Side-chain replacements in a nanobody designed against a talin 1-like rod domain

An exposed leucine, flanked by polar and charged side chains, marks a helical face of the target, a talin 1-like rod-segment domain-containing protein from jawed vertebrates (Gnathostomata). The binder is a nanobody (VHH) modelled against this face. All structures and effects on binding are computed, not measured, and reflect how a structure predictor judges the interface.

Target sequence: MLFLFISSSFPLSLSPPLRDKAPGQRECDCSIDNINRCIRNIEQASLAAVSQNLASRDDISLEALQEQLTSTVQEIGYLIDPISTAARGEAAQLGHKVTQLAGYYEPLIRASVGVASKLQVHQQQMAFLDQTKTLAESALQMIYAAKEGGGNPKVWKNMGDRAKISCH

Starting nanobody: QVQLQESGGGLVQAGGSLRLSCAASGTNFSTLVMGWYRQAPGKQREWVAGIGSEGDTAYADFVKGRFTISRDNAKNTVFLQMNSLKPEDTAVYYCNRLADVFGTGKTPWGKGTQVTVSS

The two are predicted to dock like this:
Amino acid sequence: MLFLFISSSFPLSLSPPLRDKAPGQRECDCSIDNINRCIRNIEQASLAAVSQNLASRDDISLEALQEQLTSTVQEIGYLIDPISTAARGEAAQLGHKVTQLAGYYEPLIRASVGVASKLQVHQQQMAFLDQTKTLAESALQMIYAAKEGGGNPKVWKNMGDRAKISCH
Amino acid sequence: QVQLQESGGGLVQAGGSLRLSCAASGTNFSTLVMGWYRQAPGKQREWVAGIGSEGDTAYADFVKGRFTISRDNAKNTVFLQMNSLKPEDTAVYYCNRLADVFGTGKTPWGKGTQVTVSS
Repeated sequence: MLFLFISSSFPLSLSPPLRDKAPGQRECDCSIDNINRCIRNIEQASLAAVSQNLASRDDISLEALQEQLTSTVQEIGYLIDPISTAARGEAAQLGHKVTQLAGYYEPLIRASVGVASKLQVHQQQMAFLDQTKTLAESALQMIYAAKEGGGNPKVWKNMGDRAKISCH
Repeated sequence: QVQLQESGGGLVQAGGSLRLSCAASGTNFSTLVMGWYRQAPGKQREWVAGIGSEGDTAYADFVKGRFTISRDNAKNTVFLQMNSLKPEDTAVYYCNRLADVFGTGKTPWGKGTQVTVSS
């Protein structure tokens, strides 16, 4: 973040403050907010689970929730390489791809909390929710890295590779 | 690796109060969901209270509004304010990540802090 604040305002190489609000940057900021909201929801579910207040999802089967979860994780996985590529030079494309990625996190969390609600052992509930939080935190780190990496191909490549590993 | 040090325990009369502290060293304390636990002699360690990264809290039923968990992320510290103490609150008190208590993480337990409530 500090490096982004130091950016020059010269029109030929870097836009003045309006460039900080370029379409790709705004979408990344909105996506970060959404994922942080999802992380807070996971934490609330964890606290509910440990206090034995996590309501079970009686409206849907465990198998259906697991299918929703698997499908959602797969779609997130498909976006990792496109985001890495867009981060290296396609600011508008980056914003669109990150927005798609973030859009999967609300259904991911909903499916994950639903699965946890059907587990009988508090330890299993807590472990599952912690794994879900780790996945969300990995996506958050990838988006921050994509915003910060401008102009350094090694930084973008390394960030994309780290995010790939986190999103199995 | 996060390392944990509990303090603030002691001997107190029934009805008294104590404030426990848990100092954490290591990275990313501000992102962790933290908990307080206690273990009486011959019993299993049990969860007492938990706190999310942004201050959401939860408490075991036996607390009944007597204990308050809080955190100071600038100091990497979690607190447990214990009021209206009873002899059955006598135990060694520990802090840890909420997830690690159930065997999912690797944060070692601290030594704990002894709380003794006399009648």

Numbering runs sequentially along each chain and follows no antibody scheme. That leucine is target Leu47, which forms a nonpolar patch with Val50 and Met126, bordered by the charged target residues Arg40, Glu43, Asp130 and Lys133. The starting nanobody meets this surface with its three binding loops (CDR1, CDR2 and CDR3) and framework Trp47. Each round alters the best design so far, called the reference, and is compared with it.

Round 1. In the binder's CDR3, phenylalanine 102, which rests against target Gln123, is changed to tyrosine. Predicted binding is essentially unchanged, and the starting design remains the reference. Tyr102 lies against target Val50 and Met126 instead, apparently exchanging one contact surface for another of similar value.

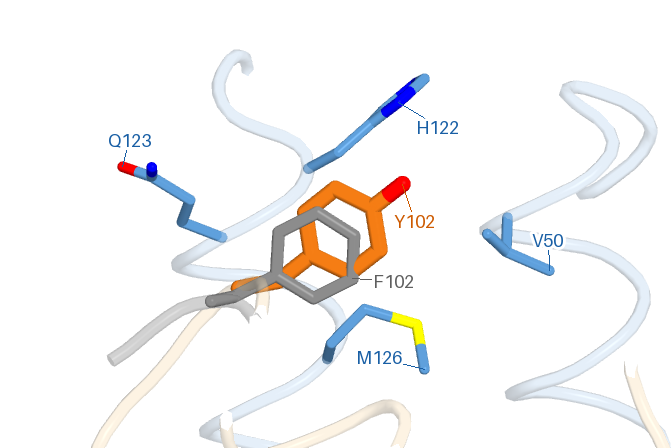
Phenylalanine 102 (gray) to tyrosine (orange), with target Val50, His122, Gln123 and Met126 in blue. The close-ups each come from a single predicted structure, whose polar contacts are dashed; only those that persist from model to model count as bonds in the text.

Round 2. The replacement is alanine 58 to methionine in CDR2, where the alanine's methyl group sits against target Leu47. The variant ranks far lower and is dropped. It cannot be placed on the target with confidence, which suggests that the space over Leu47 is too tight for a long side chain.

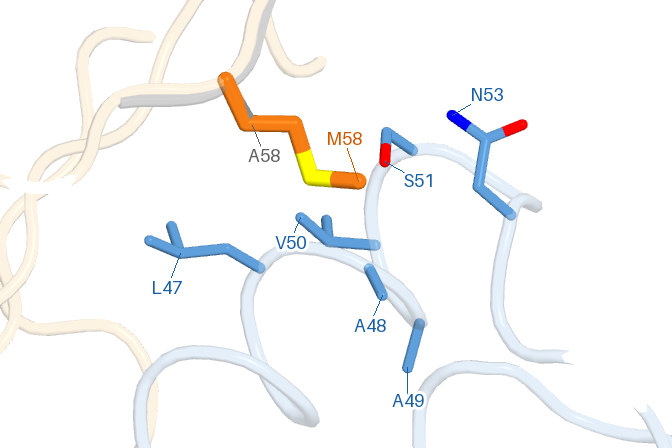
Alanine 58 to methionine, overlaid on the reference pose near target Leu47, Val50 and Ser51.

Round 3. Isoleucine 51 of CDR2, which only grazes target Leu47, is changed to serine. Predicted binding is sharply reduced, so isoleucine stays. No reliable pose emerges. So slight a contact hardly explains the loss; the isoleucine may instead support CDR2 through packing within the nanobody.

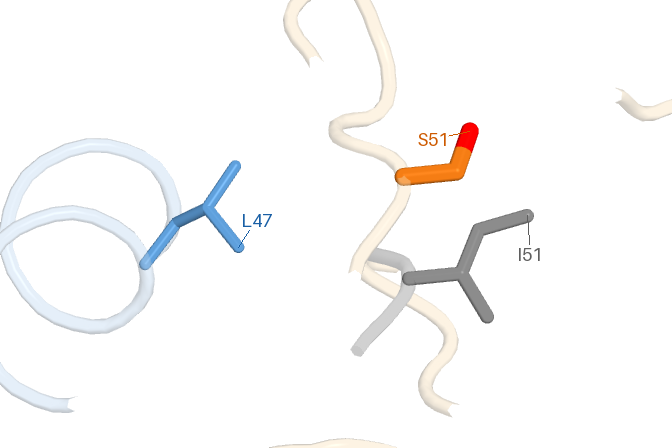
Isoleucine 51 to serine, shown with target Leu47.

Round 4. Changing aspartate 56 to tyrosine alters a CDR2 residue that hydrogen-bonds to target Gln44. This is expected to reduce affinity greatly and is not kept. The binding geometry becomes uncertain. A bulky ring is plausibly a poor substitute for a short hydrogen-bond acceptor at this polar edge.

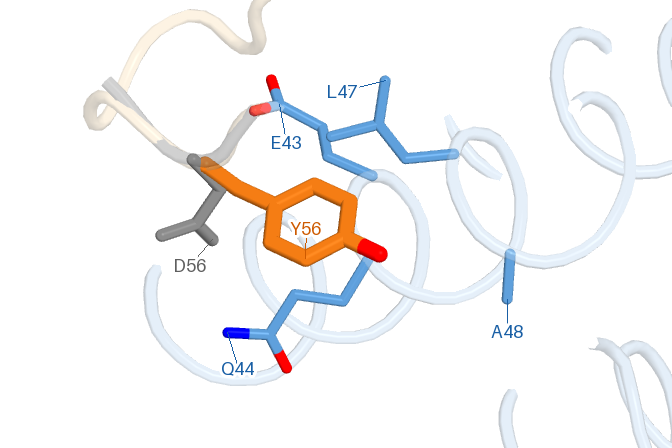
Aspartate 56 to tyrosine, overlaid on the reference pose near target Glu43, Gln44 and Leu47.

Round 5. Two replacements come together: valine 33 to isoleucine in CDR1 and glycine 50 to arginine in CDR2. The valine contacts target Glu43, and the glycine lightly brushes target Leu47. The pair ranks far lower, and neither is retained. The model finds no convincing complex. Crowding of Leu47 by a large, charged arginine is a reasonable suspicion, but the two effects cannot be separated.

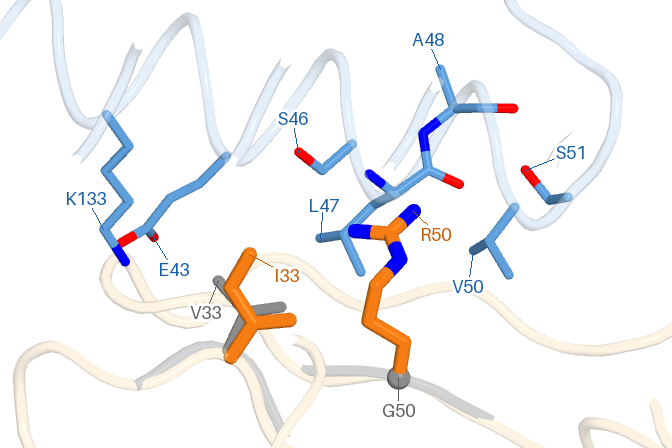
Valine 33 to isoleucine and glycine 50 to arginine, overlaid on the reference pose near target Glu43, Ser46, Leu47 and Val50.

Round 6. Leucine 98 in CDR3, nestled among target Ser46, Leu47, Val50 and Met126, is changed to alanine. The replacement is expected to hurt badly, and leucine is kept. The variant has no dependable pose, probably because a methyl group cannot cover the nonpolar patch that leucine buries.

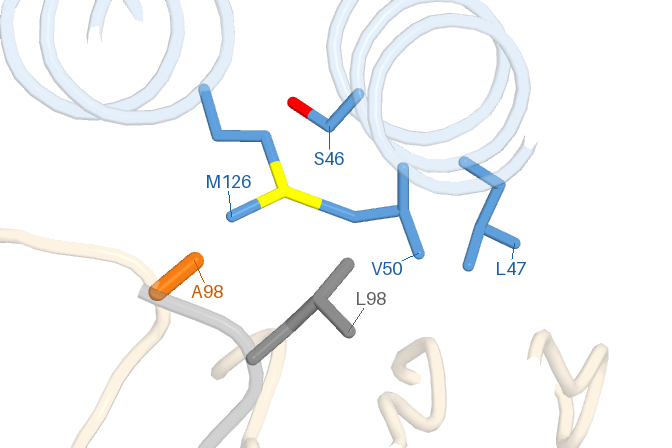
Leucine 98 to alanine, with target Ser46, Leu47, Val50 and Met126.

Round 7. The replacement is serine 53 to lysine, at a CDR2 position that engages target Glu43 through backbone and side-chain hydrogen bonds. Predicted binding is greatly reduced, and the reference stands. No trustworthy arrangement is found. Although lysine could in principle pair with glutamate, the short hydroxyl likely meets a close geometric requirement, and nearby target Lys133 may repel the added charge.

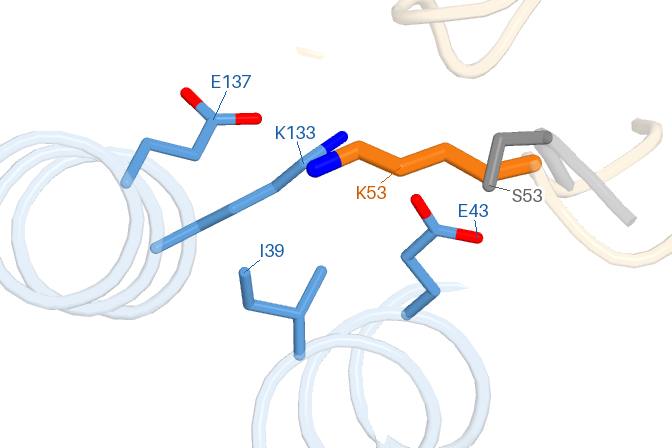
Serine 53 to lysine, overlaid on the reference pose near target Ile39, Glu43, Lys133 and Glu137.

Round 8. Phenylalanine 102 of CDR3, still resting on target Gln123, is changed to aspartate. Predicted binding is improved, and this variant becomes the reference. Asp102 makes no persistent contact with the target, so the contacts do not explain the gain. Taken with the neutral tyrosine, the result suggests that aromatic packing here contributes little.

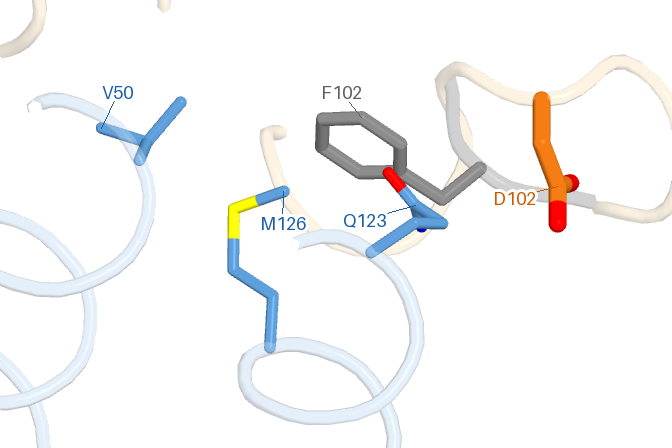
Phenylalanine 102 to aspartate, with target Val50, Gln123 and Met126.

Round 9. In CDR1, valine 33, which lies against target Glu43, is changed to methionine. This is expected to enhance affinity and is carried forward. Met33 keeps the Glu43 contact and extends to target Ser46 and Leu47, while binder Leu98 gives up its contact with Leu47. The flexible, unbranched chain seems to fill space along the helix that valine cannot reach.

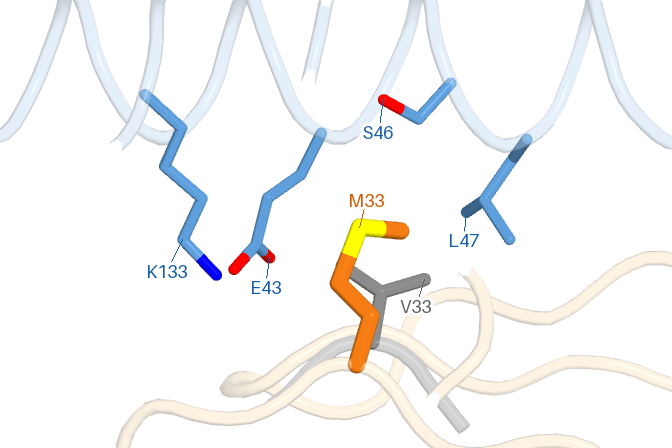
Valine 33 to methionine, with target Glu43, Ser46, Leu47 and Lys133.

Round 10. Glutamate 54 to phenylalanine in CDR2 is combined with valine 101 to proline in CDR3. In the reference, the glutamate leans on target Arg40 and the valine on target Gln123. The variant ranks higher, and both replacements enter the reference. Phe54 spreads over target Asn36, Ile39, Arg40 and Glu43, Pro101 has no lasting target contact, and binder Asp56 gains a salt bridge to Arg40. The ring may help by covering Ile39 and the hydrocarbon portions of its polar neighbours, but proline could also stiffen CDR3, and neither replacement is tested alone.

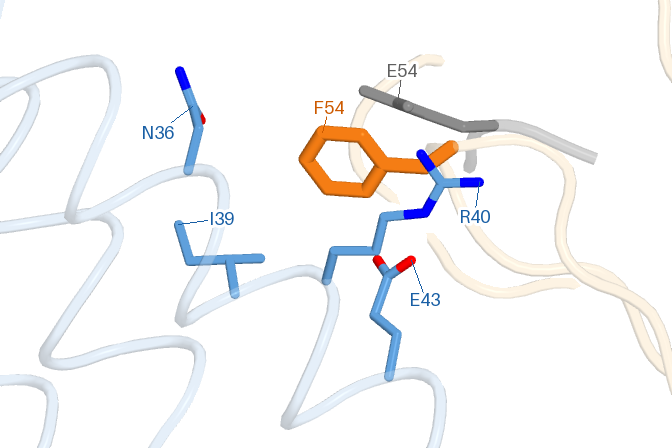
Glutamate 54 to phenylalanine, with target Asn36, Ile39, Arg40 and Glu43.

Round 11. Proline 101 of CDR3, which has no stable partner on the target, is changed to arginine. The ranking is about level, so proline stays. Arg101 merely skims target Ala127. That such different residues perform alike suggests a permissive position at the rim of the interface.

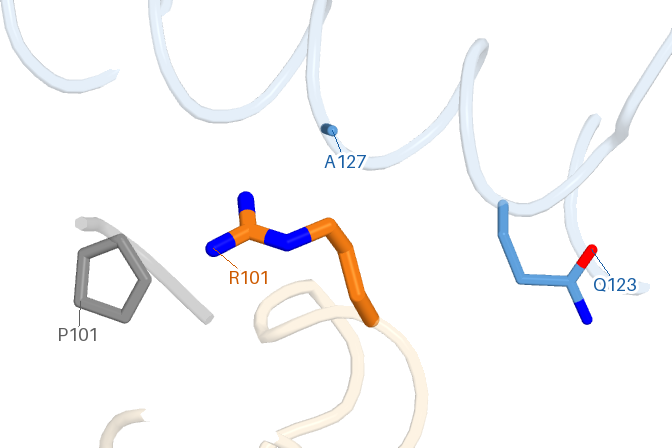
Proline 101 to arginine near target Gln123 and Ala127, with the reference overlaid on the variant's pose.

Round 12. The binder receives two replacements, methionine 33 to phenylalanine and leucine 98 to lysine. The methionine lies along target Glu43, Ser46 and Leu47, and the leucine covers target Val50 and Met126. Predicted binding is severely reduced, and both are discarded. The nanobody is no longer confidently positioned. A charge on the nonpolar patch would be costly, consistent with the need for leucine suggested by round 6, but the rigid ring at position 33 may also fit poorly.

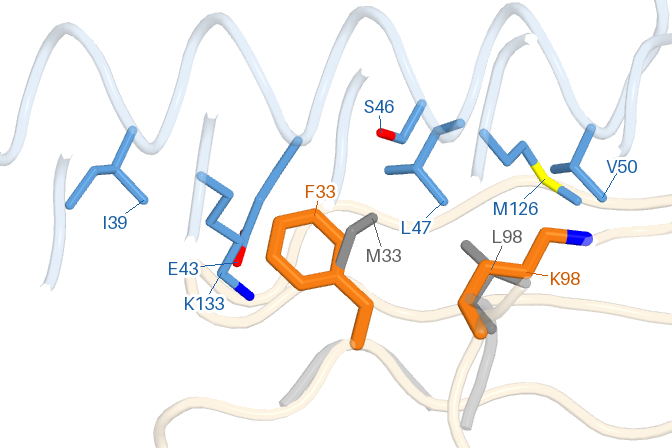
Methionine 33 to phenylalanine and leucine 98 to lysine, overlaid on the reference pose near target Glu43, Leu47, Val50 and Met126.

Round 13. Threonine 31 to leucine in CDR1 accompanies aspartate 56 to asparagine in CDR2. The threonine has a backbone hydrogen bond with target Lys133, while the aspartate forms a salt bridge with target Arg40 and a hydrogen bond with Gln44. Together they are expected to hurt, and the reference is retained. Both hydrogen bonds survive and Asn56 touches target Leu47, but the salt bridge disappears. Losing that charge pair is a likely cause, though a contribution from Leu31 cannot be excluded.

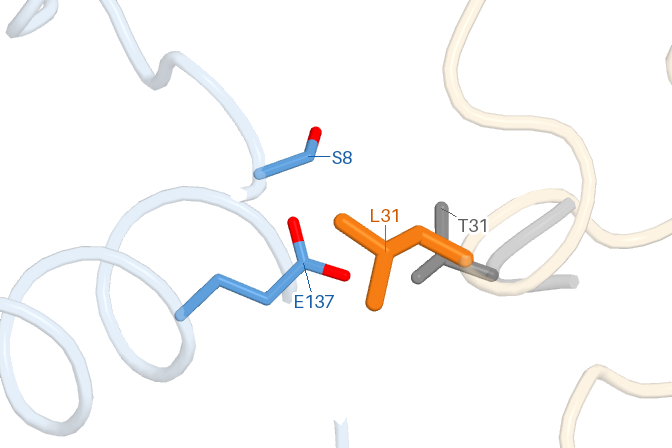
Threonine 31 to leucine, with target Ser8 and Glu137.

Round 14. Alanine 99 in CDR3, which abuts target Asp130, is changed to threonine. Predicted binding is effectively unchanged, and alanine remains. Thr99 preserves the contact and adds a hydrogen bond to Asp130, which perhaps only repays the cost of removing water from the two polar groups.

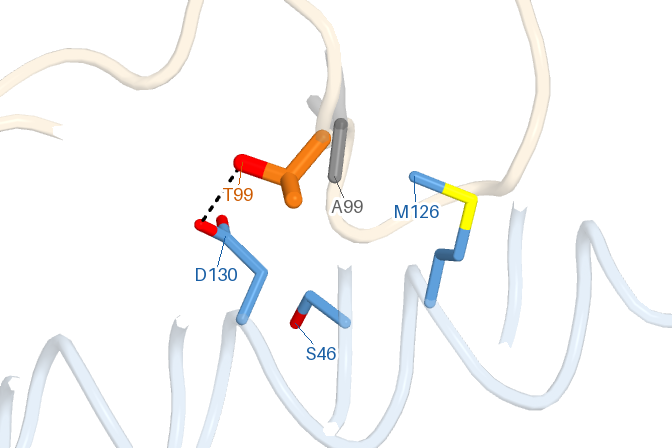
Alanine 99 to threonine, with target Ser46, Met126 and Asp130.

Round 15. The replacement is leucine 32 to aspartate, at a CDR1 position in marginal contact with target Lys133. The variant ranks far lower and is set aside. Asp32 forms no consistent target contact, and the nanobody shifts its position. The leucine may help shape CDR1 through nonpolar packing that a carboxylate cannot supply.

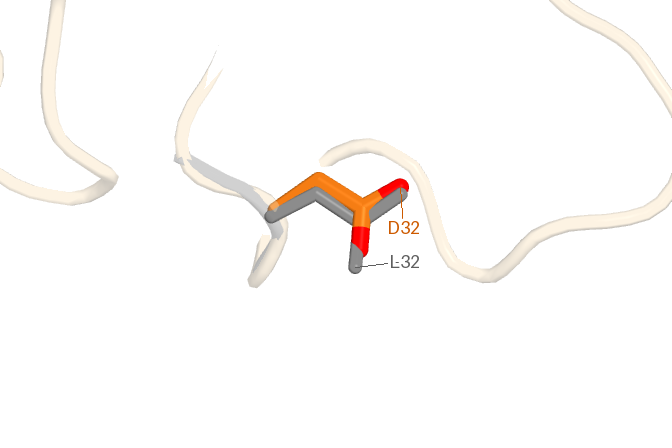
Leucine 32 to aspartate, with the reference overlaid on the variant's pose and no target residue near enough to draw.

Round 16. The same binder residue, leucine 32, just within reach of target Lys133, is changed to valine. Little change in affinity is expected, and the reference keeps leucine. Val32 touches Lys133 just as lightly. Set beside the aspartate result, this suggests that nonpolar character matters more here than exact size.

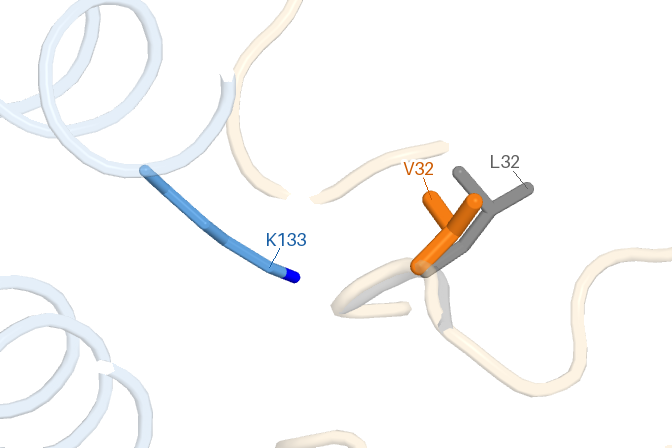
Leucine 32 to valine, shown with target Lys133.

The best design overall is the reference established in round 10. It carries valine 33 to methionine, glutamate 54 to phenylalanine, valine 101 to proline and phenylalanine 102 to aspartate. It ranks far higher than the starting nanobody, and its interface is predicted with confidence.

Final nanobody: QVQLQESGGGLVQAGGSLRLSCAASGTNFSTLMMGWYRQAPGKQREWVAGIGSFGDTAYADFVKGRFTISRDNAKNTVFLQMNSLKPEDTAVYYCNRLADPDGTGKTPWGKGTQVTVSS

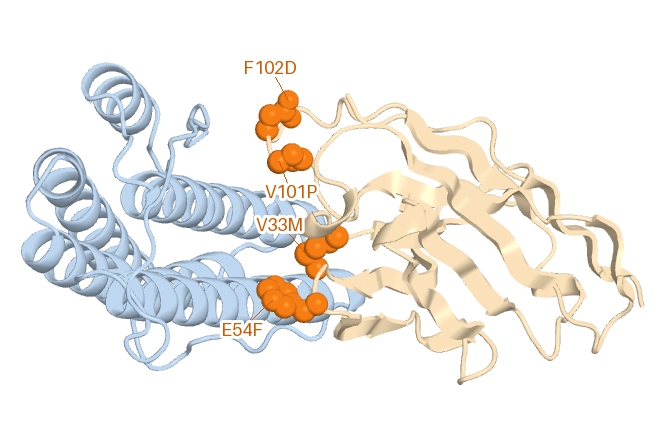
The whole final complex, with the target in pale blue, the binder in pale orange and side chains that differ from the start as orange spheres.

Against this target, the predictions favor a closely fitted nonpolar centre. Binder Leu98 covers target Val50 and Met126, framework Trp47 rests on target Val50 and Ser51, and the binder's flexible Met33 and small Ala58 meet target Leu47. Around this centre, they favor short polar side chains: binder Ser53 for target Glu43, and the negatively charged binder Asp56 for target Arg40 and Gln44. Binder Thr31 adds a backbone hydrogen bond with target Lys133, and either alanine or threonine at position 99 suits target Asp130. An aromatic ring at binder position 54 appears to suit the helix around target Ile39, although its support comes from a paired replacement.

Elsewhere in the binder, the predictions favor nonpolar residues at positions 32 and 51, despite their scant contact with the target. Position 101 accepts proline or arginine, and aspartate is preferred to an aromatic ring at 102. They disfavor long or bulky side chains at 53, 56 and 58, shortening Leu98, serine at 51 and a negative charge at 32. Arginine at 50, lysine at 98, phenylalanine at 33 and loss of the charge at 56 also warrant caution, though each is seen only alongside a second replacement.